# A nanobody against a Micrarchaeota DNA-binding domain

The surface covered by this nanobody was formed by helices and a connecting loop, with hydrophobic side chains lying among polar and charged ones. It belonged to a double-stranded DNA-binding domain protein from Candidatus Micrarchaeota.

Target sequence: MSEEEELEQIKKKKLEAKKANEQLKATLRVALEEGAYNRIMNVAVANEELYLTAAKNVLVYYKRTGRKMNEVDLLSLLRAIKEQTETKTTITFHKK

Starting binder sequence: EVQLVESGGGLVQAGGSLRLSCVASGITIGTAIMAWYRQPPGNERDWVATIPPSTTAYADSVKGRFTVSRDNAKNTLYLQMNSLEPEDTATYYCWDFVRDIWGQGTLVTVSS

This is the structural model for those sequences.
């Protein structure tokens, strides 16, 4: 594959990712209460992996329950995802 | 290791009541998003309720008859089932929403 072909593949993948990201944001705005939407958008800036995992779970929650997830429940979701994927090594001085 | 163990199933007459338990280990049930599902004989698992820390959402078929509660000291989720109907006959499972972990189930049989 030539360098030109590789660059074109990269551009195509970037455009598809941008479109998918905008579609996801639009869907999340329907599936989340306002406070929760603002919260997950802050997560998107800080931690893309956590954002995408959380977003998937938000959509499943909405599809199943027919309810928008509020901020309290979103925070519980985010905490559970982090506990599942992290070691127990934490900054303990301020957790409690 | 996360484990969920359901219990409390049995045979009950229509119109009766039964309380199921789901004992959790390896997670703190009070901050988890949990769910109850049921699998009628020969059918797929059906959603019964989703239990976030705030307000529980119920399937239309069980609203007003089933109530979920938690006992954080015992790390246990409960499903109180009232006004049982033969259509409620199923194996009942608790499920950790985020971790995708199922219990082994407890059988409820409602006779007419």
């Amino acid at each position: 594959m030539s360098e030109e072909e590789e660059l074109e593949q990269i551009k195509k993948k970037k455009l598809e990712a941008k479109k998918a990201n905008e579609q996801l944001k639009a869907t999340l705005r329907v599936a989340l209460e306002e406070g929760a939407y603002n919260r997950i958008m802050n997560v998107a800036v800080a931690n893309e992996e956590l954002y995408l995992t959380a977003a998937k779970n938000v959509l499943v929650y909405y599809k199943r329950t027919g309810r928008k997830m509020n901020e309290v429940d979103l925070l519980s979701l985010l905490r559970a995802i982090k506990e599942q994927t992290e070691t127990k090594t934490t900054i303990t001085f301020h957790k409690k | 290791e996360v484990q969920l163990v359901e219990s409390g199933g049995g045979l009950v007459q229509a119109g009766g009541s039964l309380r199921l338990s789901c004992v959790a280990s390896g997670i703190t049930i009070g901050t988890a998003i949990m769910a109850w599902y049921r699998q009628p004989p020969g059918n797929e698992r059906d959603w019964v309720a989703t239990i976030p820390p705030s307000t529980t959402a119920y399937a239309d078929s069980v609203k007003g008859r089933f109530t979920v509660s938690r006992d954080n000291a015992k790390n246990t989720l409960y499903l109180q089932m009232n006004s049982l109907e033969p259509e409620d006959t199923a194996t009942y499972y608790c499920w950790d929403f985020v971790r995708d972990i199922w219990g082994q189930g407890t059988l409820v049989t409602v006779s007419s």

Nothing was measured experimentally; all structures and binding effects were computational predictions. Residues are numbered sequentially along each chain, without an antibody numbering scheme.

At the outset, the binder's first recognition loop, CDR1, lay against target Ser76 and Leu77. CDR2 covered the region around target Tyr61 and Asp73, CDR3 reached from target Asn57 to Gln84, and the framework met target Arg64 and Thr65. Each candidate was compared with its parent sequence, the best design up to that point.

## 1. T31I

With T31I in CDR1, the predicted association with the target improved. Binder residue 31 made a backbone hydrogen bond to target Ser76 both before and after the edit, so the contacts did not explain the advantage of the more hydrophobic side chain. Ile31 was carried forward.

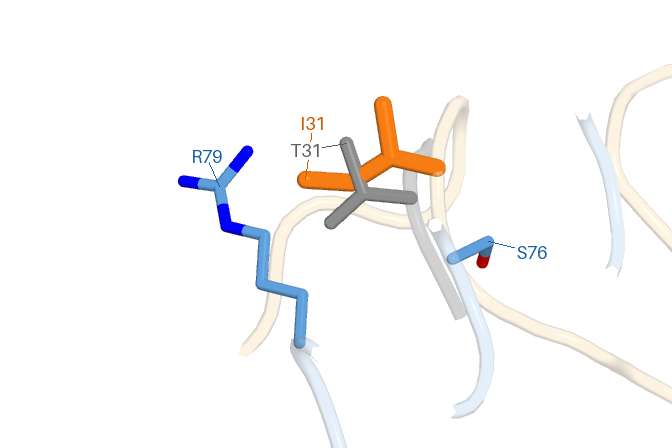
The T31I edit beside target Ser76 and Arg79, with the old side chain gray, the new one orange and target residues blue. Throughout, dashed lines are the polar contacts of just the one model drawn; some don't hold up in repeat predictions, and the text doesn't count them.

## 2. I33L and P52L

When I33L in CDR1 and P52L in CDR2 were applied, computed binding went up. Binder Leu33 kept its predecessor's contact with target Leu77 and added Ser76, while binder Leu52 reached target Met69 as well as Tyr61 and Asp73. Better hydrophobic packing may have outweighed losses elsewhere, including the backbone hydrogen bond of binder Ile31. Both edits were kept, though neither could be credited alone.

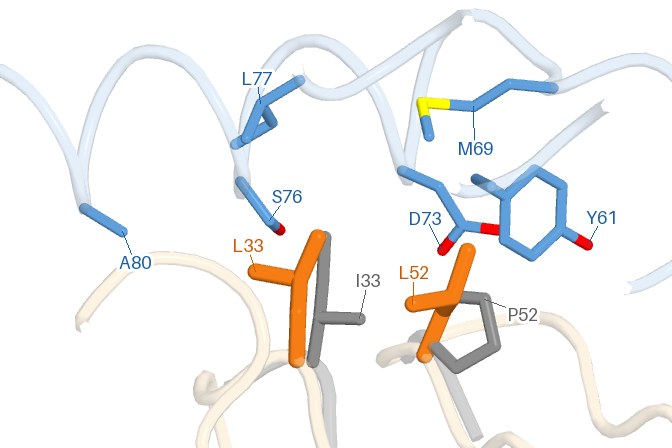
I33L and P52L among target Tyr61, Met69, Asp73, Ser76 and Leu77.

## 3. I31K and R99F

Given I31K in CDR1 and R99F in CDR3, the model expected greatly diminished binding. Binder Ile31 had grazed target Ser76 and Arg79, whereas lysine found no lasting partner. Binder Phe99 rested on target Gln84, replacing an arginine that had lightly brushed Ala80, Glu83 and Gln84. Adding positive charge near target Arg79 and removing it near Glu83 could each have been costly. Neither edit was kept.

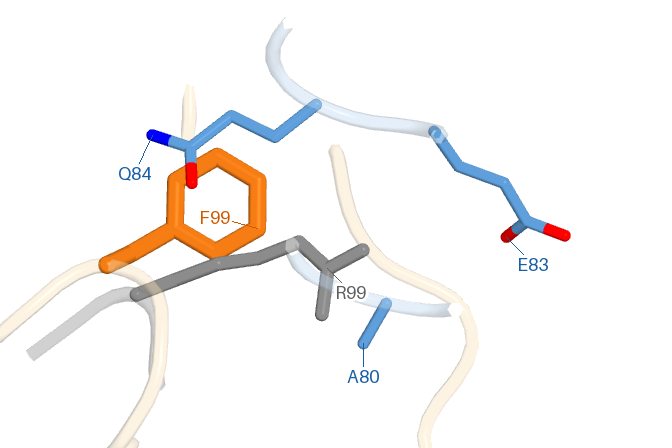
R99F beside target Ala80, Glu83 and Gln84.

## 4. L33Y and S54D

With L33Y in CDR1 and S54D in CDR2, the modelled association deteriorated sharply. The binder could not be placed reliably, so the new contacts were unknown. Binder Ser54 had hydrogen-bonded to target Asn70 and Asp73, and an aspartate there would probably face repulsion from Asp73. The bulkier tyrosine may also have disturbed packing at target Ser76 and Leu77. The parent sequence was retained.

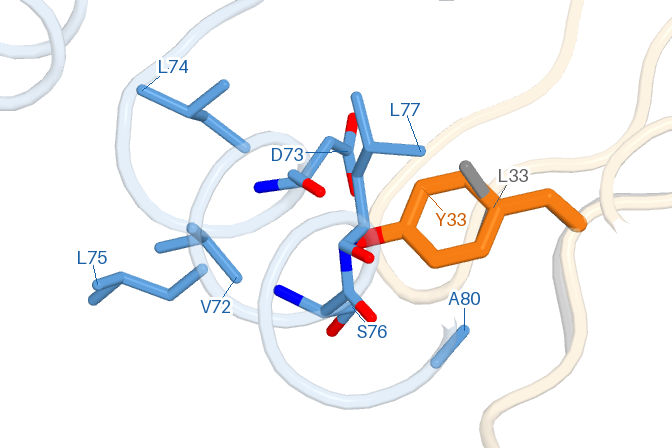
L33Y laid onto the parent's pose, near target Asp73, Ser76, Leu77 and Ala80.

## 5. L52R and A57G

When L52R and A57G were applied to CDR2, predicted binding fell steeply, and no trustworthy arrangement of the complex emerged. Arginine introduced a charge where binder Leu52 had nestled against target Tyr61, Met69 and Asp73. Glycine removed the methyl group of binder Ala57, a residue that had touched target Thr65, and may have loosened the loop. Either could have been responsible, and both were discarded.

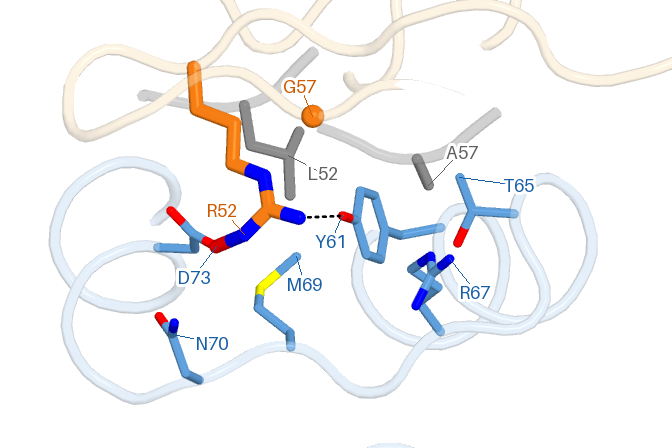
L52R and A57G near target Tyr61, Thr65, Arg67, Met69 and Asp73.

## 6. L52I

Given L52I alone, the expected binding was severely diminished, and the binder's position became uncertain. Isoleucine matches leucine in size and is similarly hydrophobic, but it branches closer to the backbone. The site at target Tyr61, Met69 and Asp73, or the CDR2 conformation facing it, therefore appeared sensitive to side-chain shape. The binder kept Leu52.

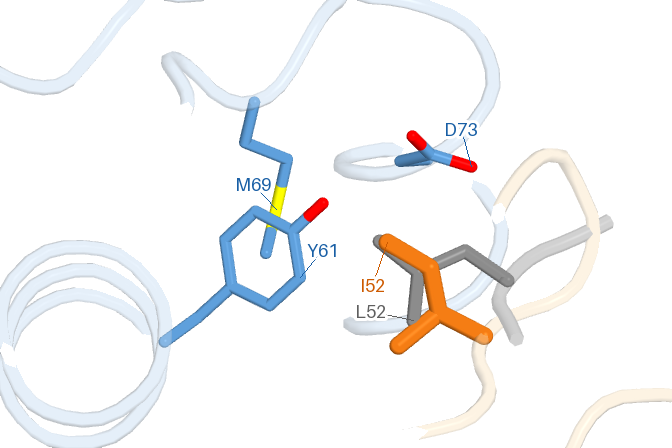
L52I beside target Tyr61, Met69 and Asp73.

## 7. T28N and I31T

With T28N and I31T in CDR1, the predicted association seemed to hold. Neither threonine nor asparagine at binder position 28 engaged the target consistently. Binder Thr31 skimmed target Ser76, where isoleucine had skimmed Ser76 and Arg79. The earlier benefit of isoleucine may have depended on its surroundings, or the edits may have offset each other. The parent sequence stayed unchanged.

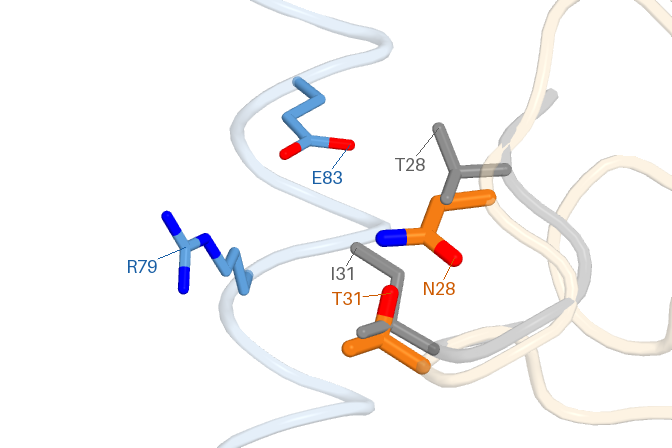
T28N and I31T with target Arg79 and Glu83.

## 8. L33W

When L33W was applied to CDR1, computed binding dropped far below that of the parent sequence. No dependable bound structure was obtained. Binder Leu33 had lain against the target helix at Ser76 and Leu77, and a large, rigid indole there plausibly kept the binder from settling. The edit was dropped.

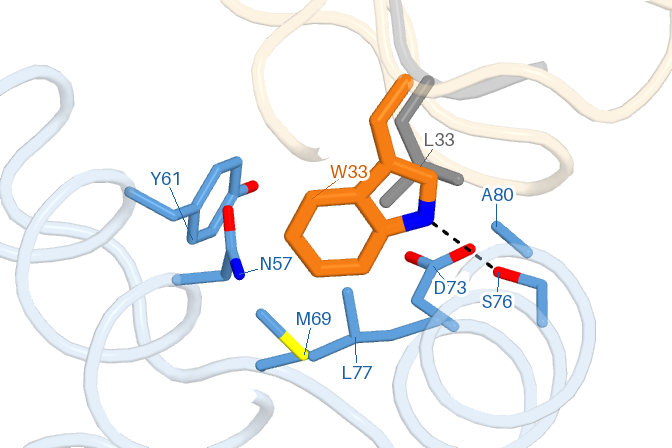
L33W among target Asn57, Tyr61, Met69, Ser76 and Leu77.

## 9. L52I and T55R

Given L52I and T55R in CDR2, the model expected much weaker binding. Binder Ile52 touched target Tyr61 and Asp73 but missed Met69. Binder Arg55 gave up threonine's hydrogen bonds to target Asn70 and Asp73 and brought a like charge close to target Arg67, while binder Ser54 lost its hold on target Asn70 and Val72. Since L52I had been very damaging alone, the arginine was not necessarily to blame. Neither edit was adopted.

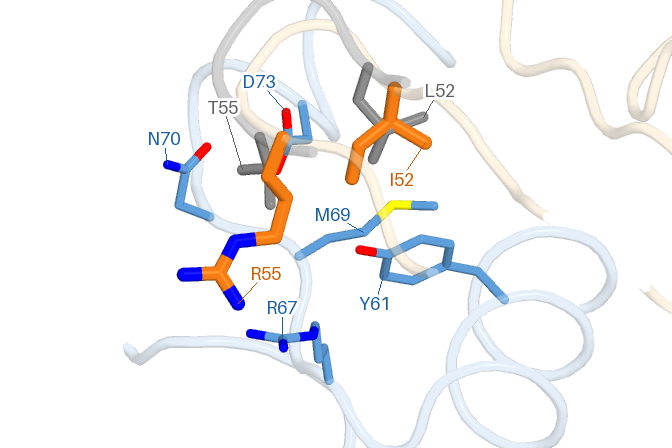
L52I and T55R with target Tyr61, Arg67, Met69, Asn70 and Asp73.

## 10. P53N and S54R

With P53N and S54R in CDR2, the computed association deteriorated greatly, leaving the binding geometry unresolved. Binder Pro53 had leaned on target Ser76, and binder Ser54 had fitted against target Asn70, Val72 and Asp73. Although arginine can pair with aspartate, it may have been too long for this site; losing proline's rigidity was another possible cause. The parent sequence stood.

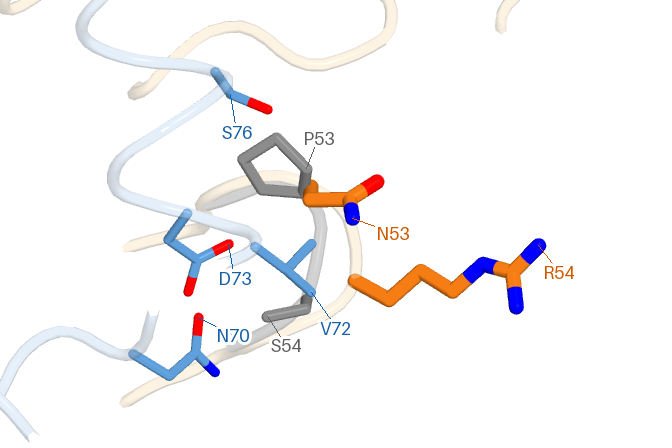
P53N and S54R laid onto the parent's pose, beside target Asn70, Val72, Asp73 and Ser76.

## 11. A57S and F97Q

When A57S in CDR2 and F97Q in CDR3 were applied, predicted binding rose. Binder Ser57 preserved the contact with target Thr65 and added a hydrogen bond to target Arg67. Where binder Phe97 had simply rested against target Asn57, glutamine hydrogen-bonded to that residue's side chain and backbone and touched target Val60.

CDR1 contacts also shifted: binder Thr28 gained hydrogen bonds to target Glu83, binder Ile31 met target Ala80, and binder Leu33 left target Ser76 and Leu77 and lay against Tyr61. Better pairing of polar groups probably helped, though the contributions of the edits could not be separated. Both entered the parent sequence.

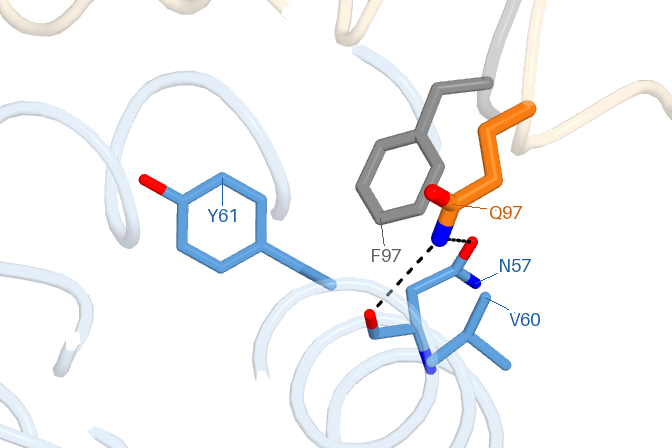
F97Q beside target Asn57, Val60 and Tyr61.

## 12. L33V and V98T

Given L33V in CDR1 and V98T in CDR3, the expected binding was much diminished. The shorter binder Val33 made only glancing contact with target Tyr61 and Leu77, whereas leucine had sat against Tyr61. Binder Thr98 met target Leu77 in place of valine's partner, Ile81. Either the shortening or the added hydroxyl could have weakened hydrophobic packing, and both edits were set aside.

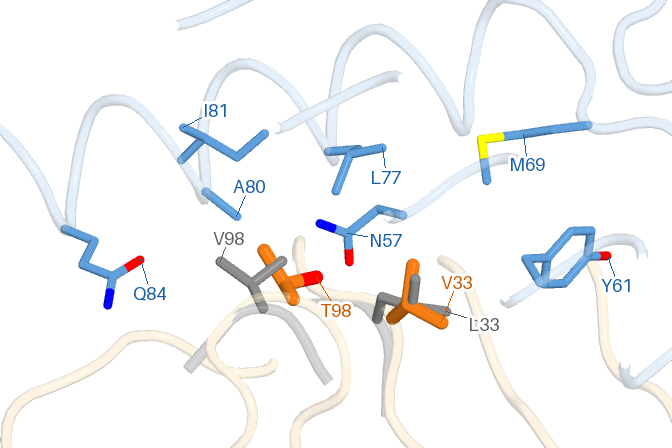
L33V and V98T among target Tyr61, Leu77, Ala80 and Ile81.

## 13. L33Y

With L33Y alone, the modelled association deteriorated severely. Binder Tyr33 touched target Met69 and Leu77 in addition to Tyr61, and hydrogen-bonded to the backbone of target Asn57. However, binder Thr28 lost its bonds to target Glu83, and binder Ile31 parted from target Ala80. The ring seemed to gain its local contacts at the expense of the rest of CDR1. The binder retained Leu33.

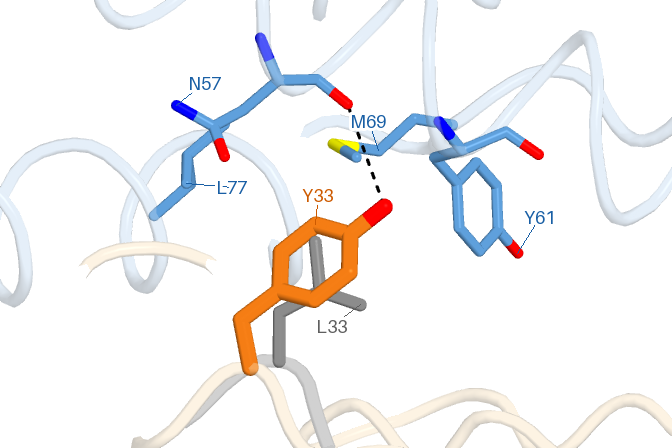
L33Y among target Asn57, Tyr61, Met69 and Leu77.

## 14. T55R

When T55R was applied by itself, computed binding stayed about flat. Binder Arg55 lost threonine's hydrogen bond to target Asp73 and lay against target Arg67 despite their like charges. A new backbone hydrogen bond from binder Thr56 to target Arg67 may have compensated. The result pointed to L52I as the main liability in candidate 9, although the parent sequences differed. The edit was not kept.

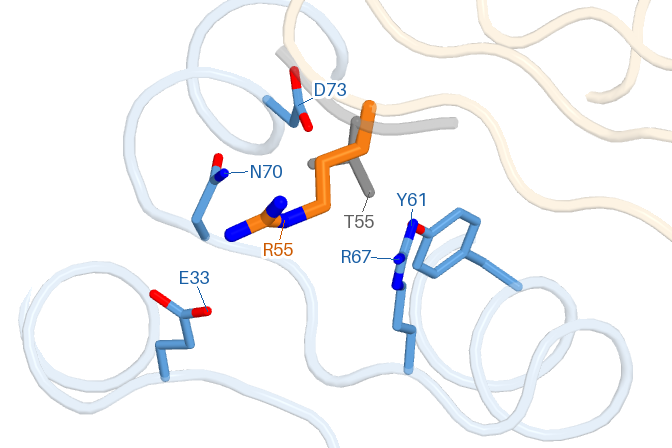
T55R near target Tyr61, Arg67, Asn70 and Asp73.

## 15. Q97Y

Given Q97Y in CDR3, the model expected diminished binding. Binder Tyr97 settled against target Tyr61, giving up glutamine's hydrogen bonds to target Asn57 and its contact with Val60. The bonds between binder Thr28 and target Glu83 also disappeared. Together with candidate 11, this suggested that an amide suited the position better than an aromatic ring. Gln97 remained in the binder.

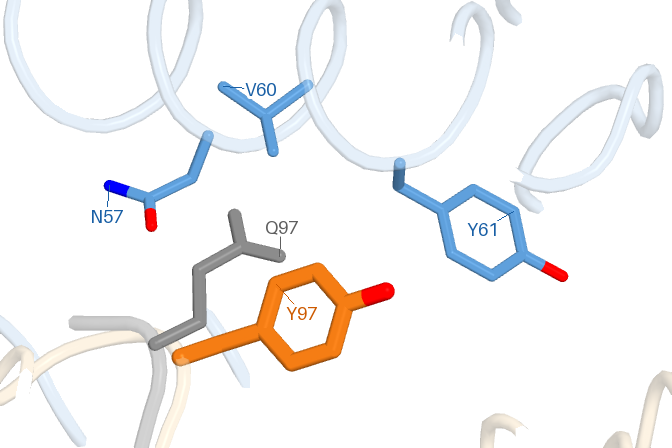
Q97Y beside target Asn57, Val60 and Tyr61.

## 16. S57D

With S57D in CDR2, the predicted association held roughly steady. Binder Asp57 replaced serine's hydrogen bond to target Arg67 with a salt bridge and hydrogen-bonded to target Tyr61, while binder Thr50 lost contact with target Thr65. The cost of stripping water from a carboxylate may have cancelled the gains. The parent sequence was kept.

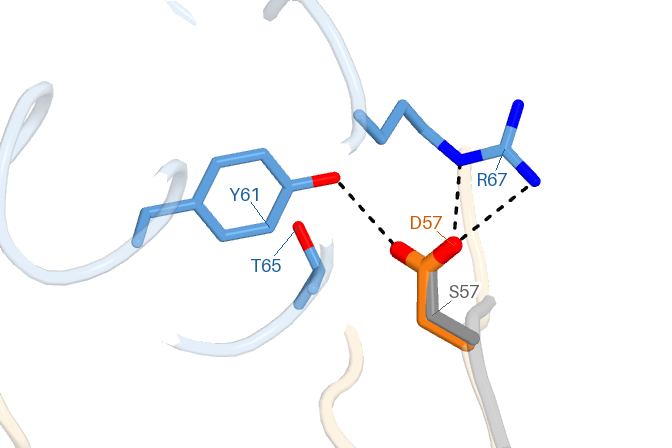
S57D beside target Tyr61, Thr65 and Arg67.

## What the target favored

The best design overall was candidate 11, carrying T31I, I33L, P52L, A57S and F97Q. Its interface was modelled with confidence, and its predicted binding was far better than that of the starting nanobody.

Final binder sequence: EVQLVESGGGLVQAGGSLRLSCVASGITIGIALMAWYRQPPGNERDWVATILPSTTSYADSVKGRFTVSRDNAKNTLYLQMNSLEPEDTATYYCWDQVRDIWGQGTLVTVSS

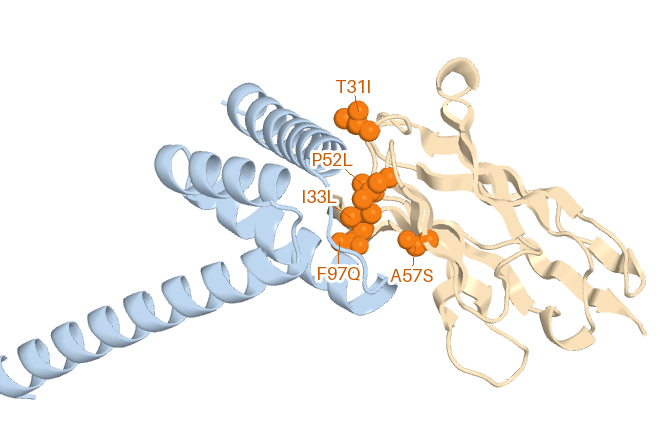
The whole final complex, with the target pale blue, the binder pale orange and side chains that differ from the start as orange spheres.

The predictions favored leucine at binder positions 33 and 52, both against target Tyr61, with the latter also reaching Met69. Around these they favored hydrogen-bonding side chains: binder Gln97 at target Asn57, a small Ser54 at target Asn70 and Asp73, and serine or aspartate at binder position 57 facing target Arg67. Binder Tyr37 and Trp47, never varied, covered target Arg64, while binder Val98 met target Ile81 and binder Thr28 and Arg99 engaged target Glu83. Binder position 55 accepted threonine or arginine, and the case for isoleucine at position 31 was mixed.

The predictions argued most directly against aromatic residues at binder positions 33 and 97 and isoleucine at 52. Charged residues at binder positions 31, 52 and 54 were also disfavored, as were Val33, Asn53, Gly57, Thr98 and Phe99, but these were seen only in paired edits. Overall, the modelled surface preferred closely fitting aliphatic side chains bordered by well-placed polar groups over added bulk or charge.